# Side-chain substitutions in a minibinder against a DUF469 protein

A tryptophan at the end of a glycine-rich strand was the landmark of this site on a DUF469 domain-containing protein from Burkholderiales. A 94-residue minibinder lay along that strand, with several side chains gathered around the indole ring. All structures and binding effects described here were predicted by computation, and none was measured.

Target sequence: MSKQRSRRQRKKLHIGEFKELGFLFEATLKPGADENALIEAFLVEAIDANELGFGGWATGGAVEKFGRGSMTEEQRQTVLNWLVARPEITTLSATGLIDMWYSTSAGEHFAAIKPA

Starting binder sequence: MIKEEVKEYFKEFSKILYELIKEENLKVDVDLDIKKEKIGKRDIVEIYVSYIKNGELKTRKLSKTYNPKRKKISPNPEDNAELALDELKKELSQ

In silico complex, binder last:
Amino acid sequence: MSKQRSRRQRKKLHIGEFKELGFLFEATLKPGADENALIEAFLVEAIDANELGFGGWATGGAVEKFGRGSMTEEQRQTVLNWLVARPEITTLSATGLIDMWYSTSAGEHFAAIKPA
Amino acid sequence: MIKEEVKEYFKEFSKILYELIKEENLKVDVDLDIKKEKIGKRDIVEIYVSYIKNGELKTRKLSKTYNPKRKKISPNPEDNAELALDELKKELSQ
């Protein structure tokens, strides 16, 4: 039995053309790093400044478009470059752009961005 | 005012984190709280994870940019709880 979903159903389920892509990252910090200062700078300088959204900790989380739709690979590189430049971050790994509704960290590959 | 989807997220995150702590037999009492803040131009929902280490109260926070027009909260509660557990394990091993 074939399944066909209407545009309204695809939009409601966030599938097909309504898929929303973002990425996950994980980081380690230098001993004694000021996590609160880092996350506040990140939220202002990397996330809000680029019309993105974030959920997580100074040591990792999810980055996505603030509104509906997908962030771009250019935006992903901008965020990763910001993180790489932080001296308090010693290692950084991240996924590619993945489905923010249906993907989990357990099913995704994290590539090294800033190796130890 | 904290919206219903955020309250449901907090409930699920809390349930999973407590289950993980029990499964890992971690010897820590964790208190969880949730608060809405403003950082820059954005509303931020913060989950505070508090515990005692060496007789001192320690508090870590999860920060989440909140868009009231969306019902999606990322990362999902399971991923977030696993990150919190990993941080607790690191803290307790020091």

The binder's third strand paired with the target backbone at Phe54 and Gly56, beside the tryptophan, Trp57. Its second helix reached target Thr59 and Ser105, while its basic side chains met target carboxylates, including Glu35, Asp48 and Glu64. Each variant made one binder substitution in the running best, initially the starting design.

## V49Y

Binder Val49, on the second strand, rested against target Trp57. Substituting tyrosine brought a large predicted loss. Tyr49 still touched the indole but found no new partner, suggesting that its ring added bulk where a compact side chain fitted better.

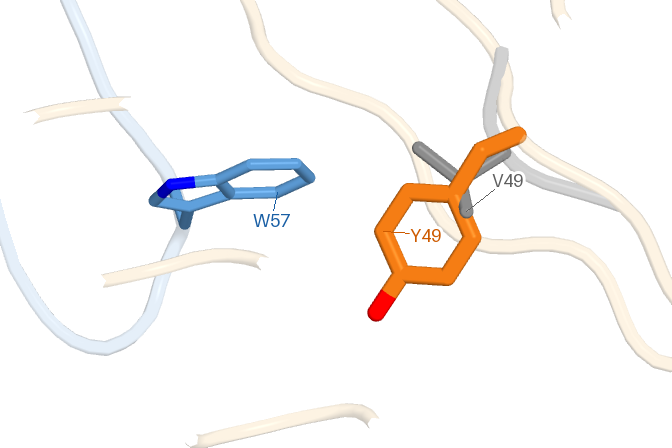
V49Y beside target Trp57, with the old side chain in gray, the new one in orange and the target in blue. Only one of the repeated predictions is pictured each time, with dashes for its possible hydrogen bonds; the text counts only contacts that most of the models share.

## N67W

On the third strand, binder Asn67 lay against target Phe66 and hydrogen-bonded to its backbone. Tryptophan here was predicted to impair binding severely. The variant could not be placed reliably on the target, so the cause was uncertain, although a large indole would probably struggle to reproduce the small amide's bond.

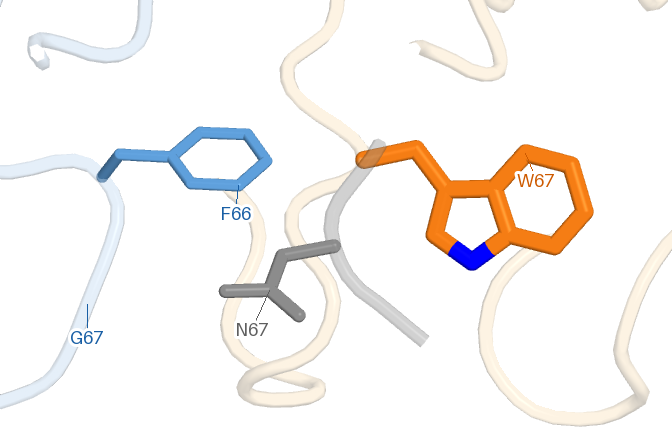
N67W laid onto the earlier design's pose, near target Phe66 and Gly67.

## F13R

Phe13, in the binder's first helix, only grazed target Trp57. The arginine variant came out far behind in the prediction, with no dependable bound arrangement. Since so little direct contact was at stake, the charge may have disturbed the binder's own hydrophobic packing.

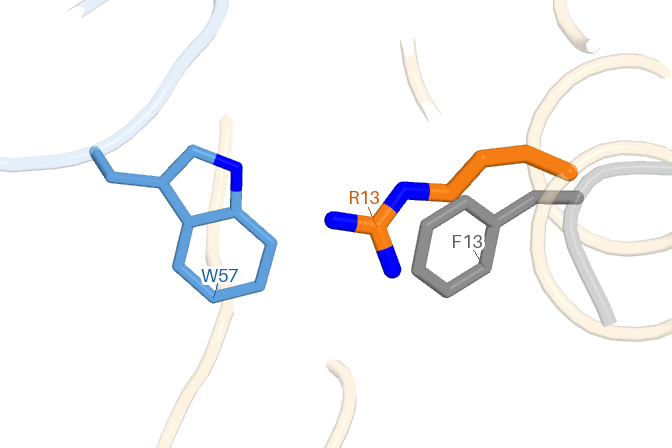
F13R superimposed on the earlier design's pose, with target Trp57.

## S63V

Binder Ser63 took part in the strand pairing through a backbone hydrogen bond with target Gly56. Changing it to valine produced a large predicted loss and left the binder's placement uncertain. Valine usually suits strands, but its branched methyl groups may have been hard to accommodate so close to the paired backbones.

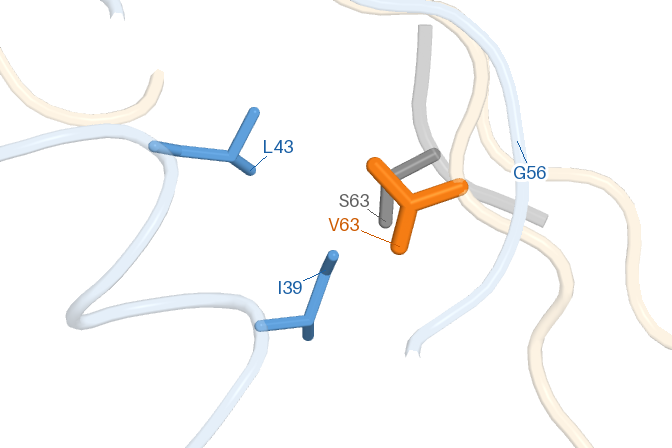
S63V laid onto the earlier design's pose, among target Ile39, Leu43 and Gly56.

## K64R

Binder Lys64, on the third strand, covered target Gly55 and formed a salt bridge with target Glu64. Arginine was predicted to impair binding greatly, and no trustworthy pose emerged. The charge was unchanged, so the broad guanidinium group may have fitted poorly against the target strand.

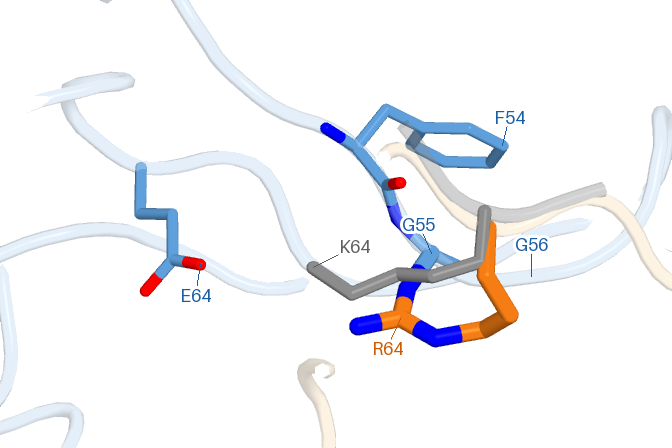
K64R with target Phe54, Gly55, Gly56 and Glu64.

## D79L

Asp79, in the binder's second helix, hydrogen-bonded to target Ser105. Leucine was predicted to improve binding, and D79L was carried forward in the running best.

Leu79 settled against target Thr104, and binder Asn76 gained a hydrogen bond to the backbone of target Met100. Target Glu64 exchanged its salt bridge with binder Lys64 for one with Lys72 and gained packing from binder Ser74, while binder Leu83 left target Trp57. A nonpolar side chain probably suited this target loop better than a carboxylate, which is costly to remove from water, though the surrounding rearrangement may also have contributed.

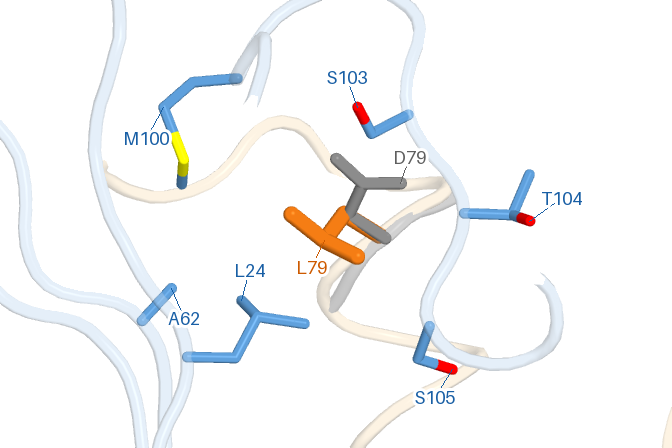
D79L with the old binder laid onto the new pose, showing target Leu24, Ala62, Met100 and Ser103 to Ser105.

## T65Y

Binder Thr65, on the third strand, touched target Gly53 and hydrogen-bonded to the backbone of target Phe54 through both its main chain and its hydroxyl. Tyrosine fell far behind the running best in the prediction. It preserved the backbone pairing and reached target Leu43, but the side-chain bond disappeared, as did binder Ile44's contact with Leu43. The ring's packing apparently could not replace a hydroxyl held close to the strand.

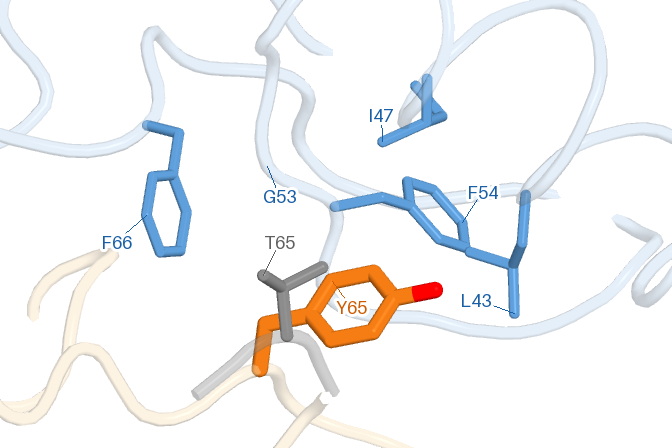
T65Y among target Leu43, Ile47, Gly53, Phe54 and Phe66.

## L79V

Binder Leu79 leaned on target Thr104 in the running best. Shortening it to valine gave a predicted loss. Val79 touched target Leu24 and Ser105 instead, and binder Asn76 lost its bond to target Met100. Nonpolar character alone seemed insufficient, and leucine's reach or greater preference for helices may have mattered.

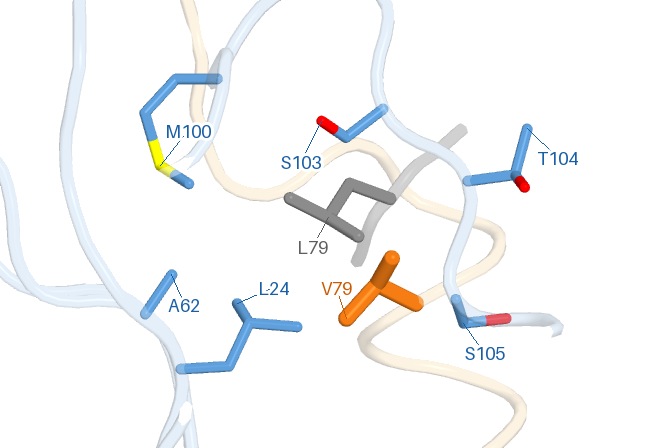
L79V with target Leu24, Ala62, Met100 and Ser103 to Ser105.

## S74I

Ser74, on the binder's fourth strand, sat against target Phe54 and Glu64 and hydrogen-bonded to the latter. The isoleucine variant came out behind in the prediction. It still touched Glu64, but without the hydrogen bond or the Phe54 contact. A small hydroxyl was probably a better neighbor for the carboxylate than a bulky hydrocarbon.

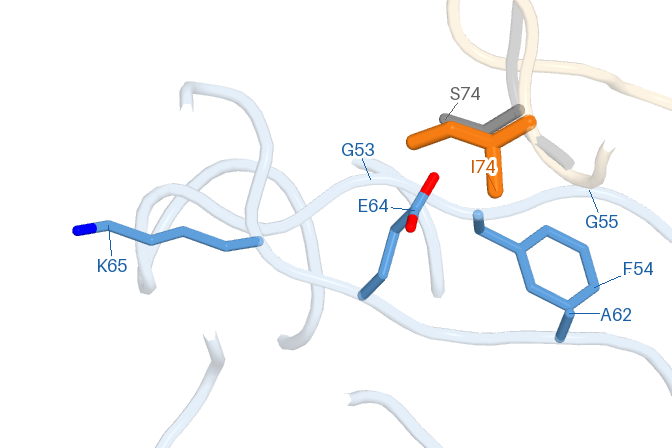
S74I near target Gly53 to Gly55, Ala62, Glu64 and Lys65.

## K72T

Also on the fourth strand, binder Lys72 formed a salt bridge with target Glu64 and lay against target Trp101. Threonine was predicted to impair binding. It kept the tryptophan contact but lost the bridge. Binder Lys64 resumed pairing with Glu64, which apparently did not compensate.

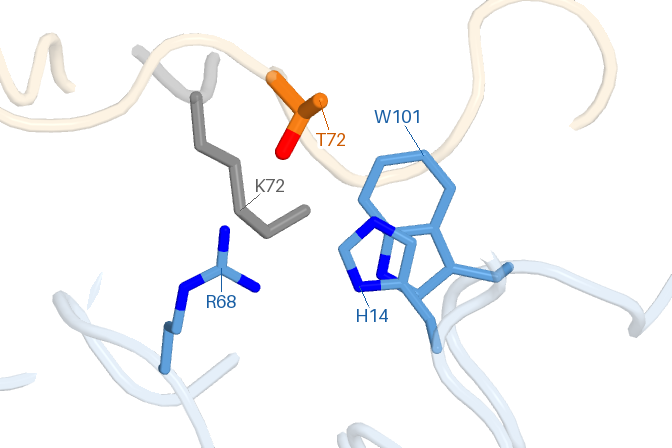
K72T with the old binder laid onto the new pose, showing target His14, Arg68 and Trp101.

## R60K

From the third strand, binder Arg60 made a salt bridge to target Glu35, packed against Trp57 and hydrogen-bonded to Thr59. Substituting lysine led to a predicted loss. The bridge and packing survived, but the Thr59 bond did not, suggesting that arginine's broader spread of donors served this spot better than charge alone.

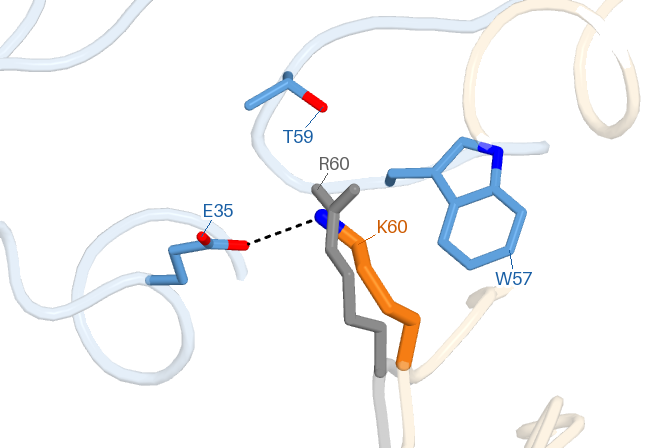
R60K beside target Glu35, Trp57 and Thr59.

## E82D

Glu82, in the binder's second helix, touched target Thr104 and accepted a hydrogen bond from the backbone of target Ser105. Aspartate came out behind in the prediction. It touched Ser105 without making that bond, and binder Lys72 lost its bridge to target Glu64. The shorter side chain probably could not position its carboxylate as well.

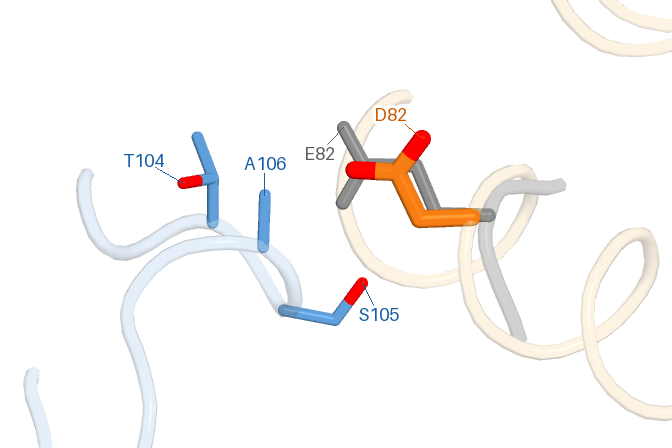
E82D alongside target Thr104, Ser105 and Ala106.

## K90H

Farther along that helix, binder Lys90 made only glancing contact with target Glu26, Ala27 and Thr59. Histidine was predicted to impair binding. It held no consistent target contact, and binder Asp86 lost its hydrogen bond to target Ser105. The longer, positively charged lysine may have offered a loose attraction to Glu26, though such faint contacts explained little.

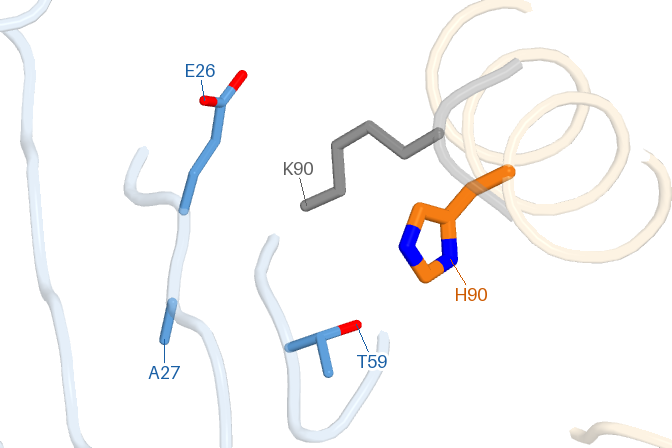
K90H with target Glu26, Ala27 and Thr59.

## K72I

Isoleucine replaced binder Lys72, the partner of target Glu64 and Trp101. The predicted loss was large. As with threonine, the Trp101 contact remained and the salt bridge vanished, again pointing to a need for the charge. Binder Pro75 and Asp86 also lost contacts, but these changes did not clearly explain why isoleucine fared so much worse.

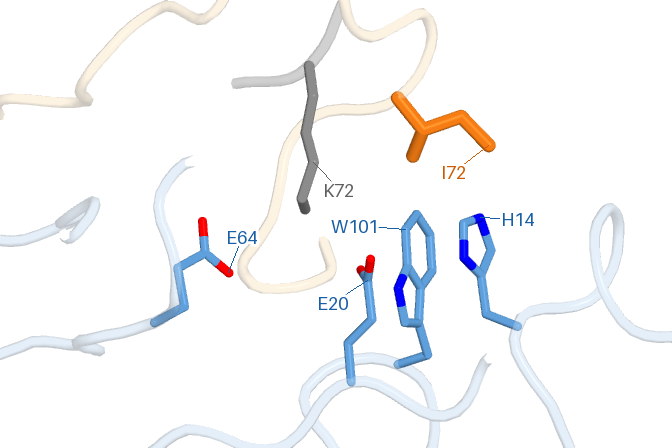
K72I with target His14, Glu20, Glu64 and Trp101.

## K72V

Valine took the place of binder Lys72, which bridged to target Glu64 and touched target Trp101. This variant came out behind in the prediction. Val72 retained only the tryptophan contact, while binder Lys64 picked up Glu64. Polar or nonpolar, the branched replacements seemed to lack the reach and charge that lysine supplied.

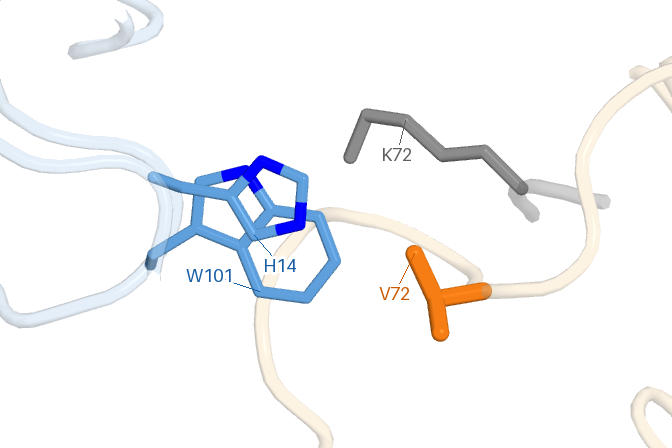
K72V with the old binder laid onto the new pose, near target His14 and Trp101.

## T65L

Binder Thr65, which touched target Gly53 and bonded to the backbone of target Phe54, was changed to leucine. The substitution was predicted to impair binding sharply. Leu65 contacted target Phe66 instead, and all its hydrogen bonding to Phe54 was gone. Binder Asn67 also lost its bond to Phe66, and binder Ile44 left target Leu43. As with tyrosine, a larger side chain seemed to disrupt a closely fitted polar junction.

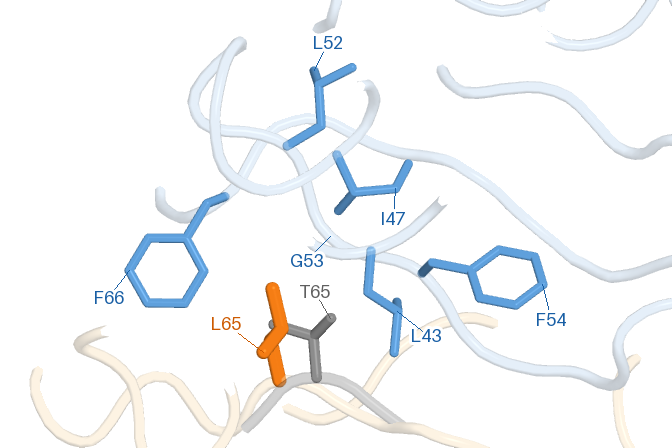
T65L among target Leu43, Ile47, Leu52, Gly53, Phe54 and Phe66.

## K64M

In the running best, binder Lys64 merely brushed target Phe54 and Gly55 and had no salt bridge to the target. Methionine delivered a large predicted gain, and K64M joined D79L in the new running best.

Met64 packed over target Gly55. Binder Lys72 added hydrogen bonds to the backbones of target Lys65 and Gly67, and binder Ile39 met target Glu40. Glycine leaves a flat patch of exposed backbone, which a flexible, neutral side chain could plausibly cover without the cost of burying a lysine or arginine charge.

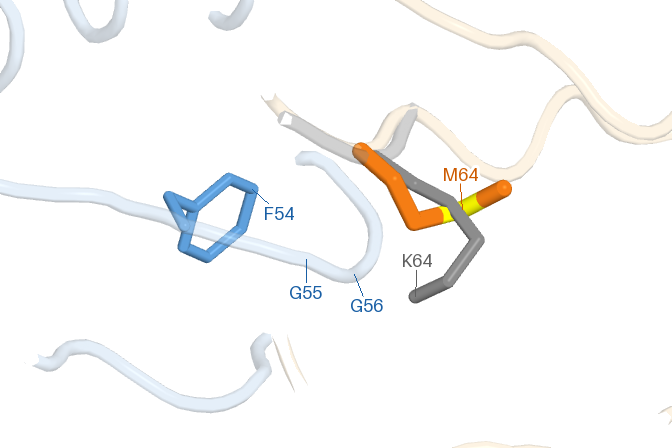
K64M against target Phe54, Gly55 and Gly56.

## S63R

Binder Ser63 engaged the target through backbone pairing with Gly56. Arginine came out about level in the prediction and was not carried forward. It preserved the pairing while adding a hydrogen bond to target Asn36, packing against Ile39 and a salt bridge with Glu40. The costs of desolvating and ordering arginine may have offset these contacts. Its tolerance suggested that valine's difficulty lay in branching more than size, although the two were tried in different backgrounds.

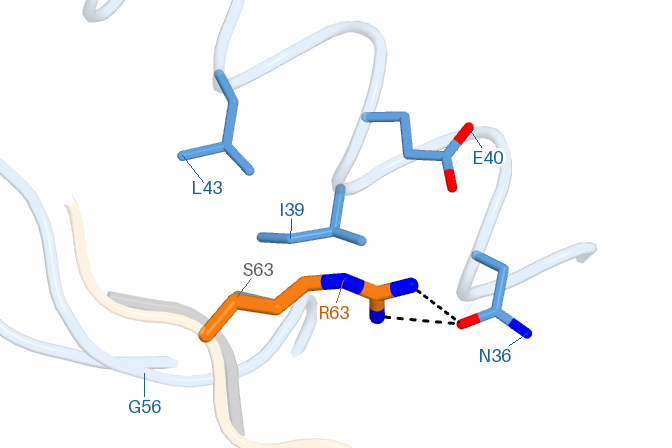
S63R with target Asn36, Ile39, Glu40, Leu43 and Gly56.

## E87Q

Glu87, in the binder's second helix, rested on target Trp57 and hydrogen-bonded to target Thr59. Glutamine left predicted binding essentially unchanged, so the running best kept glutamate. Gln87 maintained those contacts and added a bond to the Thr59 backbone. Length and hydrogen bonding appeared to matter more here than charge.

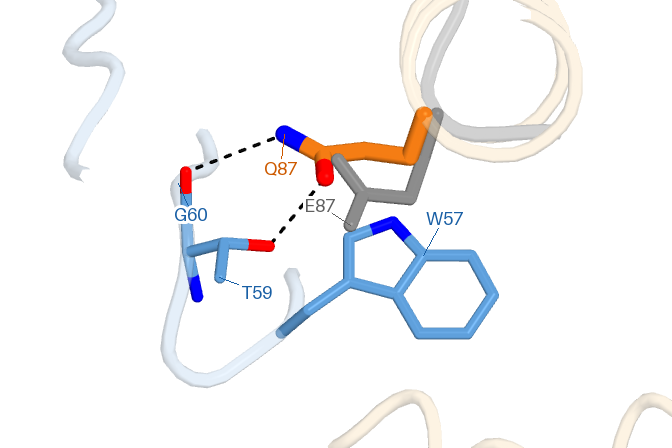
E87Q beside target Trp57, Thr59 and Gly60.

## The design with D79L and K64M

The best design overall combined D79L with K64M. It came out far ahead of the start in the prediction, and its interface was modelled with confidence.

Final binder sequence: MIKEEVKEYFKEFSKILYELIKEENLKVDVDLDIKKEKIGKRDIVEIYVSYIKNGELKTRKLSMTYNPKRKKISPNPELNAELALDELKKELSQ

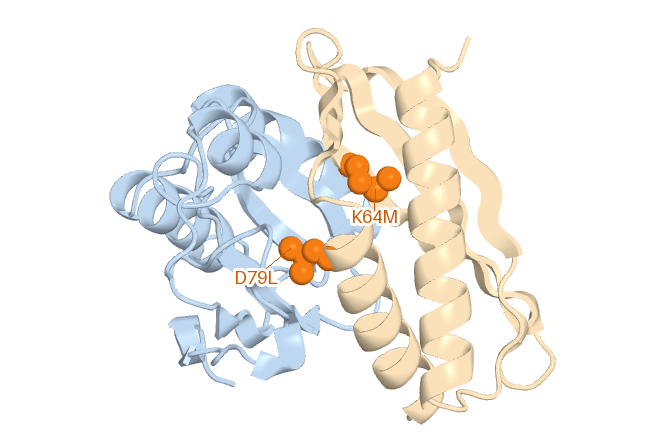
The whole final complex, with the target in pale blue, the binder in pale orange and the substituted side chains Met64 and Leu79 as orange spheres.

## What the predictions favored

The predictions favored a binder strand paired with target Phe54 and Gly56, with small polar side chains at binder Thr65 and Asn67 bonding to the target backbone. They preferred flexible, neutral methionine at binder position 64, over target Gly55, and leucine at position 79, which in the final complex lay against target Met100.

Around target Trp57, the preferred binder residues were compact Val49 and long, hydrogen-bonding Arg60, with either glutamate or glutamine at position 87. Target Glu64 was best served by the charge of binder Lys72 and the hydroxyl of Ser74. In the binder's second helix, longer charged side chains were favored: Glu82 reached the backbone of target Ser105, and Lys90 finished in a salt bridge with target Glu26.

The predictions argued against bulky replacements at binder positions 49, 65, 67 and 74, arginine at 13 or 64, valine at 63, and short, uncharged residues at 72. They generally favored preserving the existing hydrogen bonds to the target backbone, with nonpolar side chains placed over target Gly55 and beside the Met100 loop.